A methionine sits near the very end of this target, a bacterial MoaD/ThiS family protein, just ahead of a tail of glycines. Together with nearby loops and an exposed patch of β-sheet, it forms the site for a 94-residue helical minibinder. None of these binders has been made or tested, and all structures and binding effects are predictions.

Target sequence: MTALNTSNQPTINLNLYATLSTYRPRNPSHYPIQSGMTLGELVEQLLIPSSTAVTVFVNGKTVAMDSQLRGNEEVKIFPLMGGG

Starting binder: SPRRAARRAALRELRRFFRLTLRILRRRGAPPEDFNMARVIFRNQMRAVARRPGIDERQFLAAADDLPEMFGFSASEQRRLRRAARRFIRALRQ

Here is the predicted structure of the unmutated complex.
């Protein structure tokens, strides 16, 4: 029972598309983050290789990879189609 | 040169693919964020093709199938987009 941890971690709604679905974590719709985590840190934590070109949308908008997550964002990650 | 002609043909088919995507979004009354995401994906893809001729065809088709899922397209709309994706792949092979 994780109640002994009592952590109030913020969560995001994480959607990984196409071949990125292989990196889908458990509970993607309530994926726990640390407040202030950057998008670059998120991508790294998901084990998406740095050689994999991706586009990240936060609430339907592109943002810089050093942008920070606070919780409750809709995050969609889409690969460059055909790799590269 | 034949290589330049093939690239131009491929870019035309890629533009047609994304024009079809945008047309479907418009017909469905999609929200502004869906149009934004589609345009960004299209822009990034056009740049990639213009800079490098090689792409992973299987990965492209898999991603093209997921655009309809991302936007909630019907089975018939998915089939139209897949056909357009195959035309782009065929043009790249020229």
């Amino acid at each position: 029972m994780t109640a002994l941890n009592t952590s109030n971690q913020p969560t995001i709604n994480l959607n990984l598309y196409a071949t990125l679905s292989t990196y889908r974590p458990r509970n993607p719709s309530h994926y726990p983050i640390q407040s202030g985590m950057t998008l670059g840190e998120l991508v790294e934590q998901l084990l998406i290789p740095s050689s994999t070109a991706v586009t990240v949308f936060v609430n339907g908008k592109t943002v810089a990879m050093d942008s920070q997550l606070r919780g409750n964002e809709e995050v969609k990650i889409f690969p460059l189609m055909g790799g590269g | 040169s034949p290589r330049r002609a093939a690239r131009r043909a491929a870019l035309r088919e890629l533009r047609r693919f994304f024009r079809l995507t945008l047309r479907i979004l418009r017909r469905r009354g999609a929200p502004p964020e869906d149009f934004n995401m589609a345009r960004v994906i299209f822009r990034n893809q056009m740049r990639a093709v213009a800079r490098r001729p090689g792409i992973d065809e299987r990965q492209f088709l898999a991603a093209a199938d997921d655009l309809p899922e991302m936007f909630g397209f019907s089975a018939s709309e998915q089939r139209r987009l897949r056909r357009a994706a195959r035309r782009f792949i065929r043009a790249l092979r020229q």

The binder's second and third helices cover the target's Phe57 and Phe78 and flank its Met81, while the loop between them meets the tail. Each mutant is compared with the baseline, the best design so far.

We begin with Asn44Gln in helix 2, where the asparagine hydrogen-bonds to the target's Thr55. With this mutation, the binder likely ranks below the baseline. Glutamine keeps the bond and reaches target Leu80, but binder Asp56 loses its backbone bond to Gly82 in the tail. The extra length may nudge the tail aside.

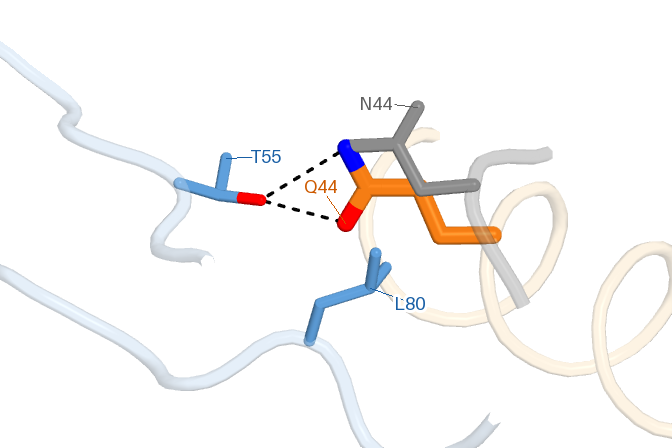
Asn44Gln beside Thr55 and Leu80, with the old side chain gray, the new one orange and target residues blue. Here and below, any dashes link polar atoms that lie close in one sampled model; the text goes by what most predictions agree on, which may be fewer bonds.

Glu33Tyr and Ala64Phe come together. Glu33, in helix 2, rests against target Gly60, and Ala64, in helix 3, only grazes target Met81. This mutant's affinity is estimated to be far lower than the baseline's. Tyrosine still meets Gly60, phenylalanine finds no lasting partner, and binder Gln45 and Asp56 lose their bonds to the tail. Either ring may be too bulky.

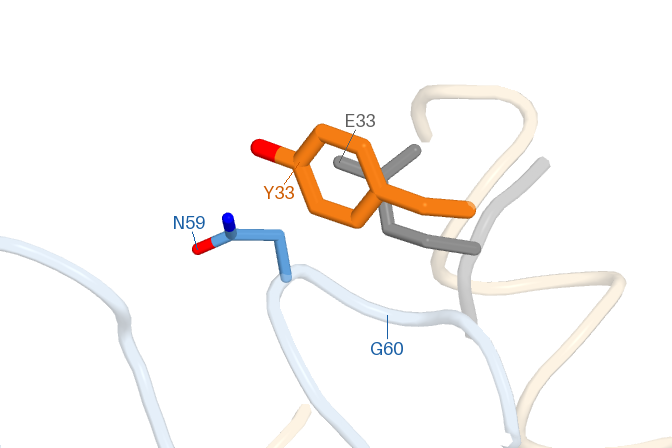
Glu33Tyr with the target's Asn59 and Gly60.

Next come Asn36Thr and Arg52Glu. Asn36, in helix 2, hydrogen-bonds to the backbone of target Gly60, while Arg52, in the loop, has no regular target partner. The predicted outcome is a steep decline in binding. Threonine hardly reaches Gly60, and Glu52 stays clear of the target. The missing bond is a plausible cause, though the charge reversal could also matter.

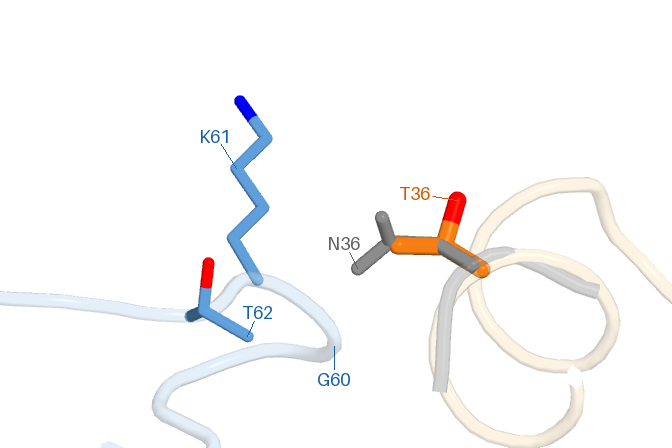
Asn36Thr near the target's Gly60, Lys61 and Thr62.

Glu33Ala with Asn36Ala trims both side chains that meet target Gly60. The binder now likely ranks far below the baseline. Ala33 just brushes Gly60 and Ala36 loses touch with the target, while other contacts hold. This suggests that the grip on the Gly60 turn matters, without separating the two residues' shares.

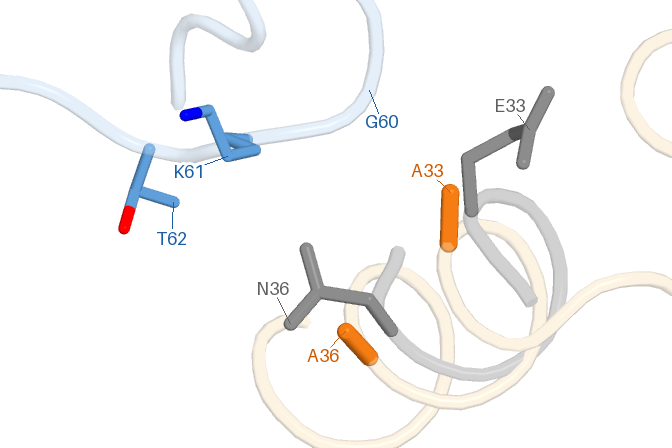
Glu33Ala and Asn36Ala facing the target's Gly60, Lys61 and Thr62.

In helix 3, Gln59His is paired with Phe60Ile. The glutamine hydrogen-bonds to target Thr19 and the backbone of Gly83, and the phenylalanine lies against target Met81. Affinity is estimated to be lower than the baseline's. Histidine touches Thr19 and Met81 but makes neither bond, and isoleucine falls out of contact. Lost polar links, thinner cover for Met81, or both could be responsible.

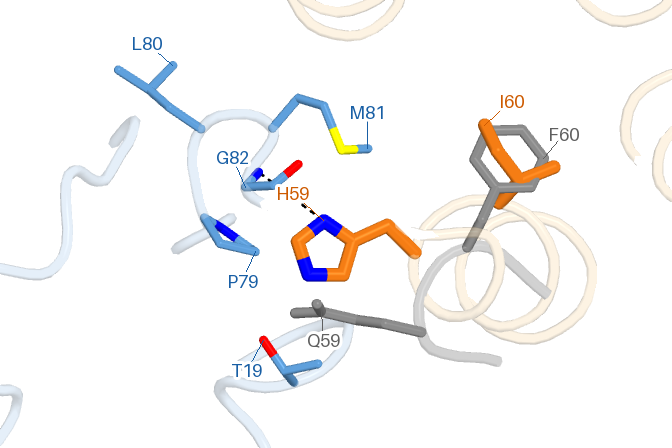
Gln59His and Phe60Ile near the target's Thr19 and Pro79 to Gly82, with the old binder overlaid on the new pose.

Gln59Arg and Phe60Leu replace the same partners of target Thr19, Gly83 and Met81. Computed binding declines sharply. Arginine gives up Thr19 and bonds to the backbone of target Leu80, leucine makes no lasting contact, and binder Leu67 parts from Met81. A new hydrogen bond apparently cannot make up for these losses.

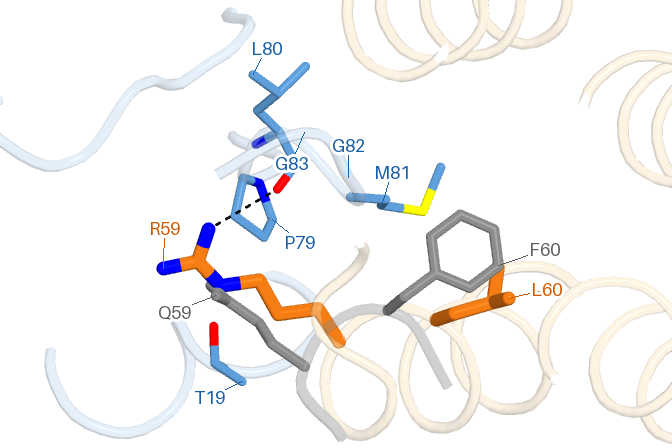
Gln59Arg and Phe60Leu with the target's Thr19 and Pro79 to Gly83.

Asn44Leu and Ile55Leu alter the binder's partner for target Thr55 and a loop residue that touches target Gly82. With both, the binder likely ranks below the baseline. Leu44 lies against Thr55 and Leu80, and Leu55 shifts to Met81. Leucine cannot hydrogen-bond to the threonine hydroxyl, which may be part of the cost.

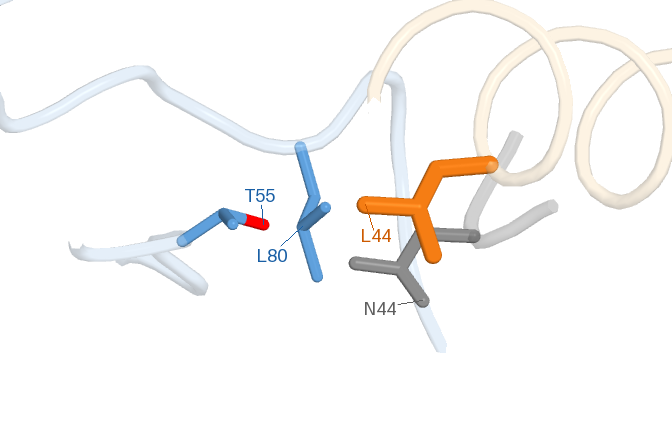
Asn44Leu beside the target's Thr55 and Leu80.

Asp66Glu lengthens a helix 3 side chain that hydrogen-bonds to the backbone of target Ala18. The mutant's estimated affinity is lower than the baseline's. Glutamate touches target Tyr17 and Ala18 but loses the bond. Since the charge is unchanged, the likely problem is reach: the shorter aspartate places its carboxylate better.

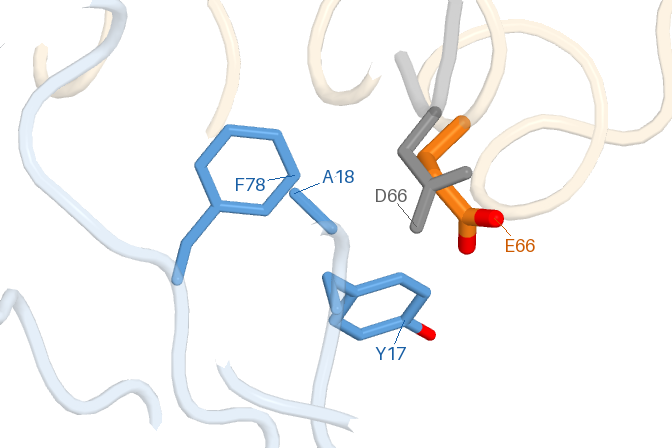
Asp66Glu with the target's Tyr17, Ala18 and Phe78.

Ala48Gly removes a helix 2 methyl group that rests on target Leu80. The predicted result is a decline in binding. Glycine only skims target Met81 and Gly82, and binder Gln45 and Asp56 lose their bonds to the tail. Glycine probably offers too little surface, and it also tends to destabilize helices.

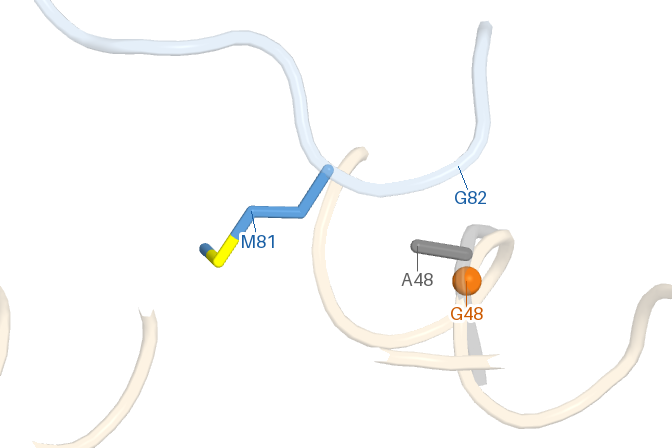
Ala48Gly near the target's Met81 and Gly82, with the old binder overlaid on the new pose.

Gln59Arg returns with Phe60Ile, again replacing the residues that hold target Thr19, Gly83 and Met81. This binder likely ranks far below the baseline. Arginine touches Thr19 without bonding, and isoleucine is out of contact. Histidine cost less alongside the same isoleucine, so the long, positive arginine seems a particularly poor fit.

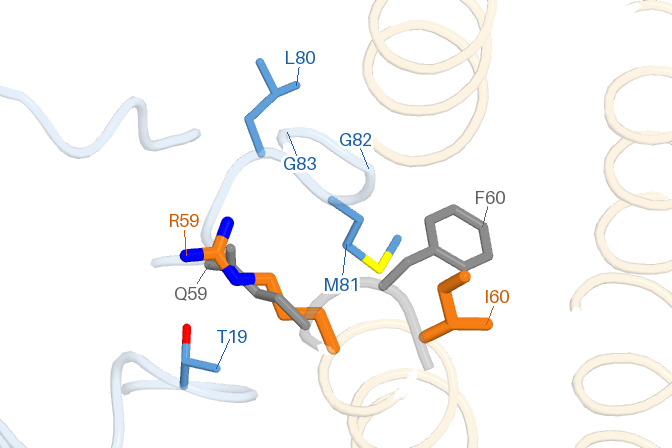
Gln59Arg and Phe60Ile with the target's Thr19 and Leu80 to Gly83.

Asp56Tyr is combined with Leu67Ala. Asp56, in the loop, bonds backbone to backbone with target Gly82, and Leu67, in helix 3, covers target Phe78 and Met81. Affinity is expected to be much lower than the baseline's. Tyrosine meets Met81 without the backbone bond, and alanine reaches nothing. A gap over Phe78 could explain the drop, as could the altered loop.

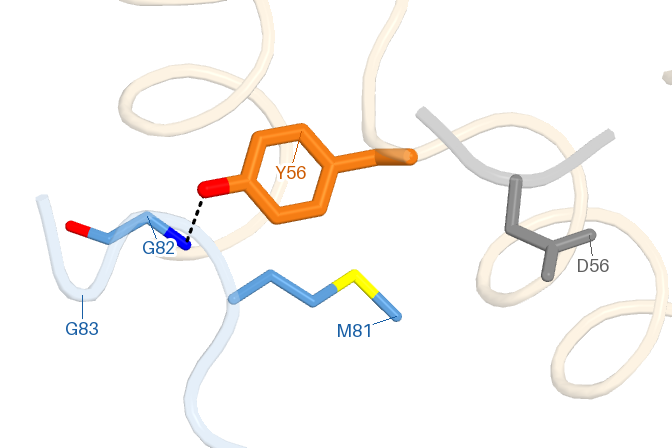
Asp56Tyr near the target's Met81, Gly82 and Gly83, with the old binder overlaid on the new pose.

Gln45Met changes a helix 2 residue that lies against target Met81 and hydrogen-bonds to its backbone. The predicted outcome is an improvement, and this mutant becomes the baseline. Methionine keeps the contact without the bond, and a flexible, nonpolar chain plausibly suits Met81 better than an amide does. The tail also resettles, with binder Pro53 meeting Gly83. Asp56 loses its bond to Gly82 here too, so that loss alone need not be harmful.

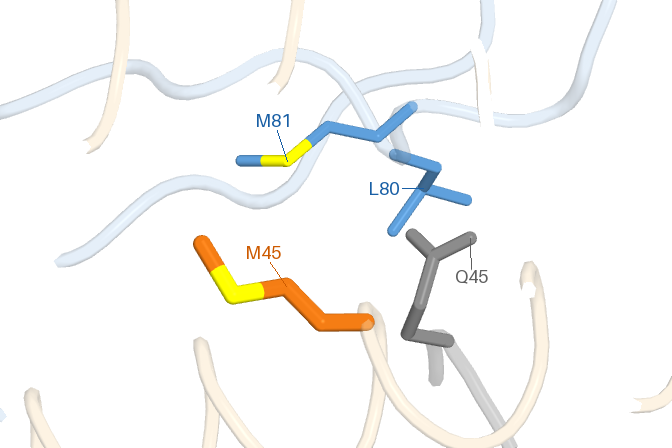
Gln45Met beside the target's Leu80 and Met81.

Asn44Gln is tried on this new baseline, where the asparagine bonds to target Thr55 and touches Leu80. The binder likely ranks below the baseline. Glutamine keeps both interactions, but Pro53 leaves target Gly83, and Asp56 loses a backbone bond it had been making to target Met81. Again the longer chain seems to disturb the tail.

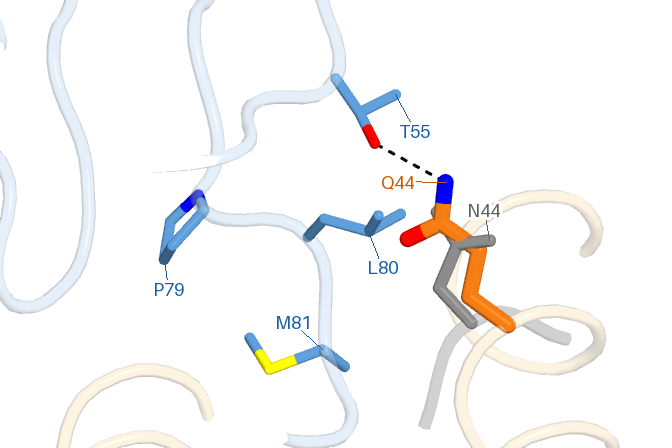
Asn44Gln with the target's Thr55, Pro79, Leu80 and Met81.

Met70Tyr replaces a helix 3 residue nestled against target Tyr17 and Phe78. Its affinity is estimated to be far lower than the baseline's. Tyrosine keeps Tyr17 but loses Phe78. A rigid ring probably cannot bend to meet both aromatics as methionine does.

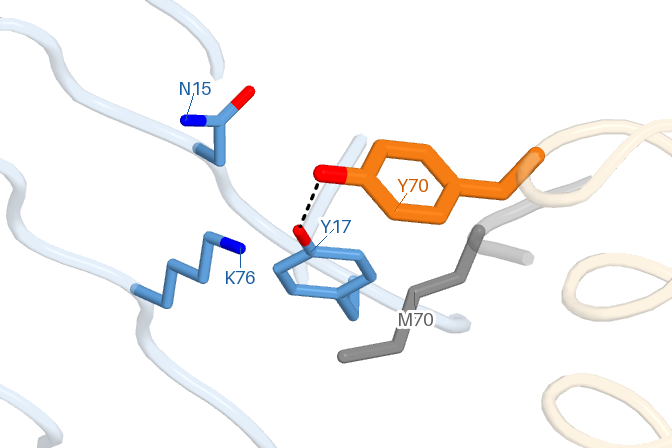
Met70Tyr near the target's Asn15, Tyr17 and Lys76, with the old binder overlaid on the new pose.

Met37Ile arrives with Gln59Asp. Met37, in helix 2, contacts target Phe57, Gly60 and Lys76, while Gln59 bonds to target Thr19 and touches Met81. Computed binding improves, and both mutations join the baseline. Isoleucine keeps the same partners, and aspartate keeps the Thr19 bond while also fitting against target Pro79. Shorter, less floppy side chains may make these contacts more cheaply, but neither mutation can be credited alone.

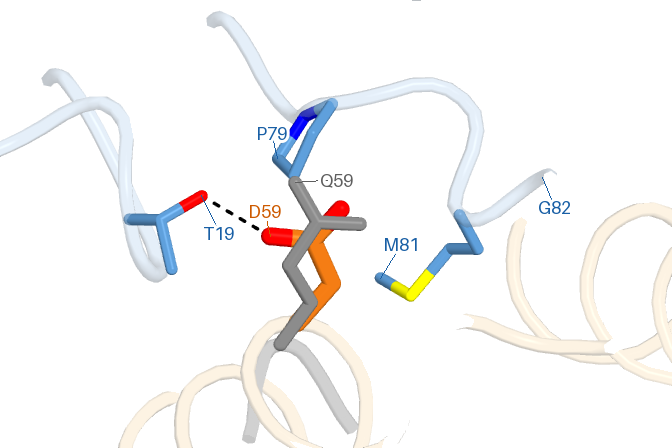
Gln59Asp with the target's Thr19, Pro79, Met81 and Gly82.

Ile41Leu is paired with Asn44Gln. Ile41, in helix 2, covers target Phe57 and Phe78, and Asn44 meets target Thr55 and Leu80. With these, the binder likely ranks below the baseline. Both keep their partners, and glutamine adds a bond to the backbone of Met81, but the binder's loop loses its backbone bonds to the tail. This resembles Asn44Gln alone, leaving the leucine's effect unclear.

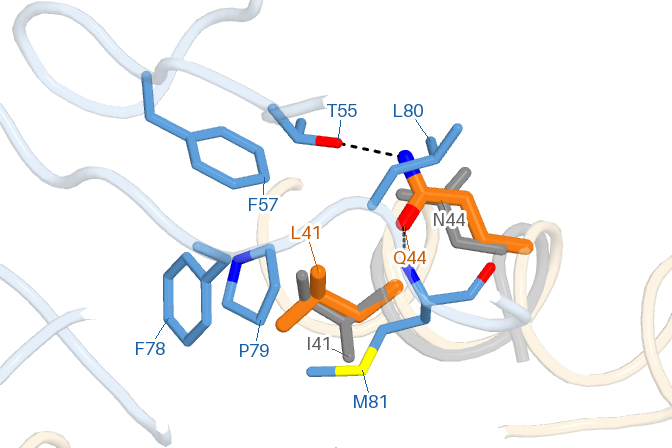
Ile41Leu and Asn44Gln with the target's Thr55, Phe57 and Phe78 to Met81.

Gly54Pro changes a loop glycine that now bonds backbone to backbone with target Gly83. Estimated affinity is much lower than the baseline's. Proline scarcely meets Gly83, and Asp56 also loses its bond to target Met81. Proline has no amide hydrogen and restricts backbone angles, so it probably stops the loop from pairing with the tail.

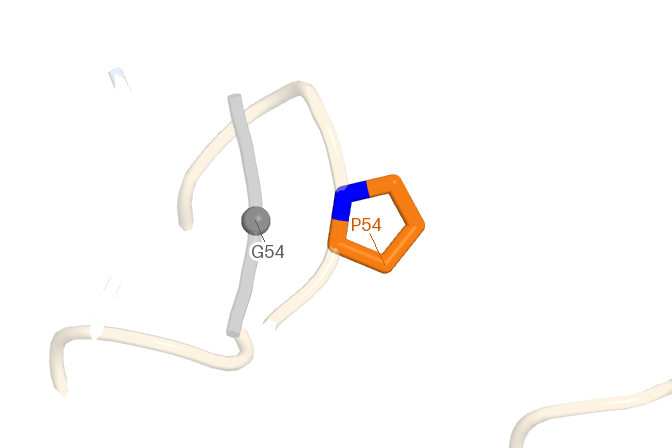
Gly54Pro, with no target residue near enough to be drawn.

Asn44Gln and Gly54Pro together replace the partner of target Thr55 and Leu80 and the glycine bonded to target Gly83. The predicted outcome is a large decline. Glutamine keeps its contacts, proline has none that persist, and the loop again lets go of the tail. The proline alone produced a large drop, so it is probably the main cause.

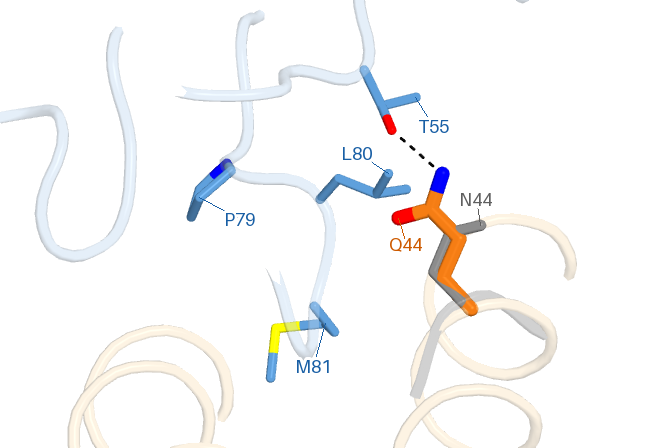
Asn44Gln beside the target's Thr55, Pro79, Leu80 and Met81.

The best design overall carries Met37Ile, Gln45Met and Gln59Asp. It is predicted to bind better than the starting binder, with a confidently modelled interface.

Final binder: SPRRAARRAALRELRRFFRLTLRILRRRGAPPEDFNIARVIFRNMMRAVARRPGIDERDFLAAADDLPEMFGFSASEQRRLRRAARRFIRALRQ

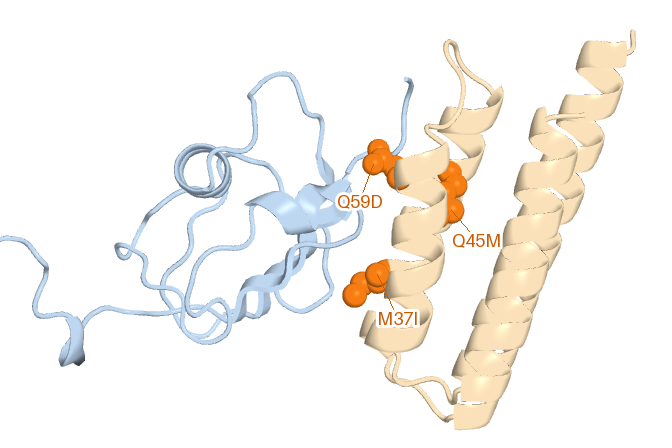
The final complex, with the target pale blue, the binder pale orange and the side chains that differ from the start as orange spheres.

For this target, the predictions favor a nonpolar center. Binder Ile37, Val40, Ile41 and Leu67 cover the target's Phe57 and Phe78, a flexible Met70 meets its Tyr17 and Phe78, and Met45 and Ala48 lie against its Met81.

Around that center they favor short polar side chains: binder Asn36 for the backbone of target Gly60, Asn44 for Thr55, Asp59 for Thr19 and Asp66 for the backbone of Ala18. The binder's loop should stay able to pair with the tail, through Gly54 to Gly83 and Asp56 to Met81.

The predictions argue against longer side chains at binder positions 44 and 66, glycine at 48, proline at 54 and tyrosine at 70. With less certainty, since these changes came only in pairs, they also discourage arginine at 59, added rings at 33, 56 or 64, and smaller residues in place of Glu33, Asn36, Phe60 or Leu67.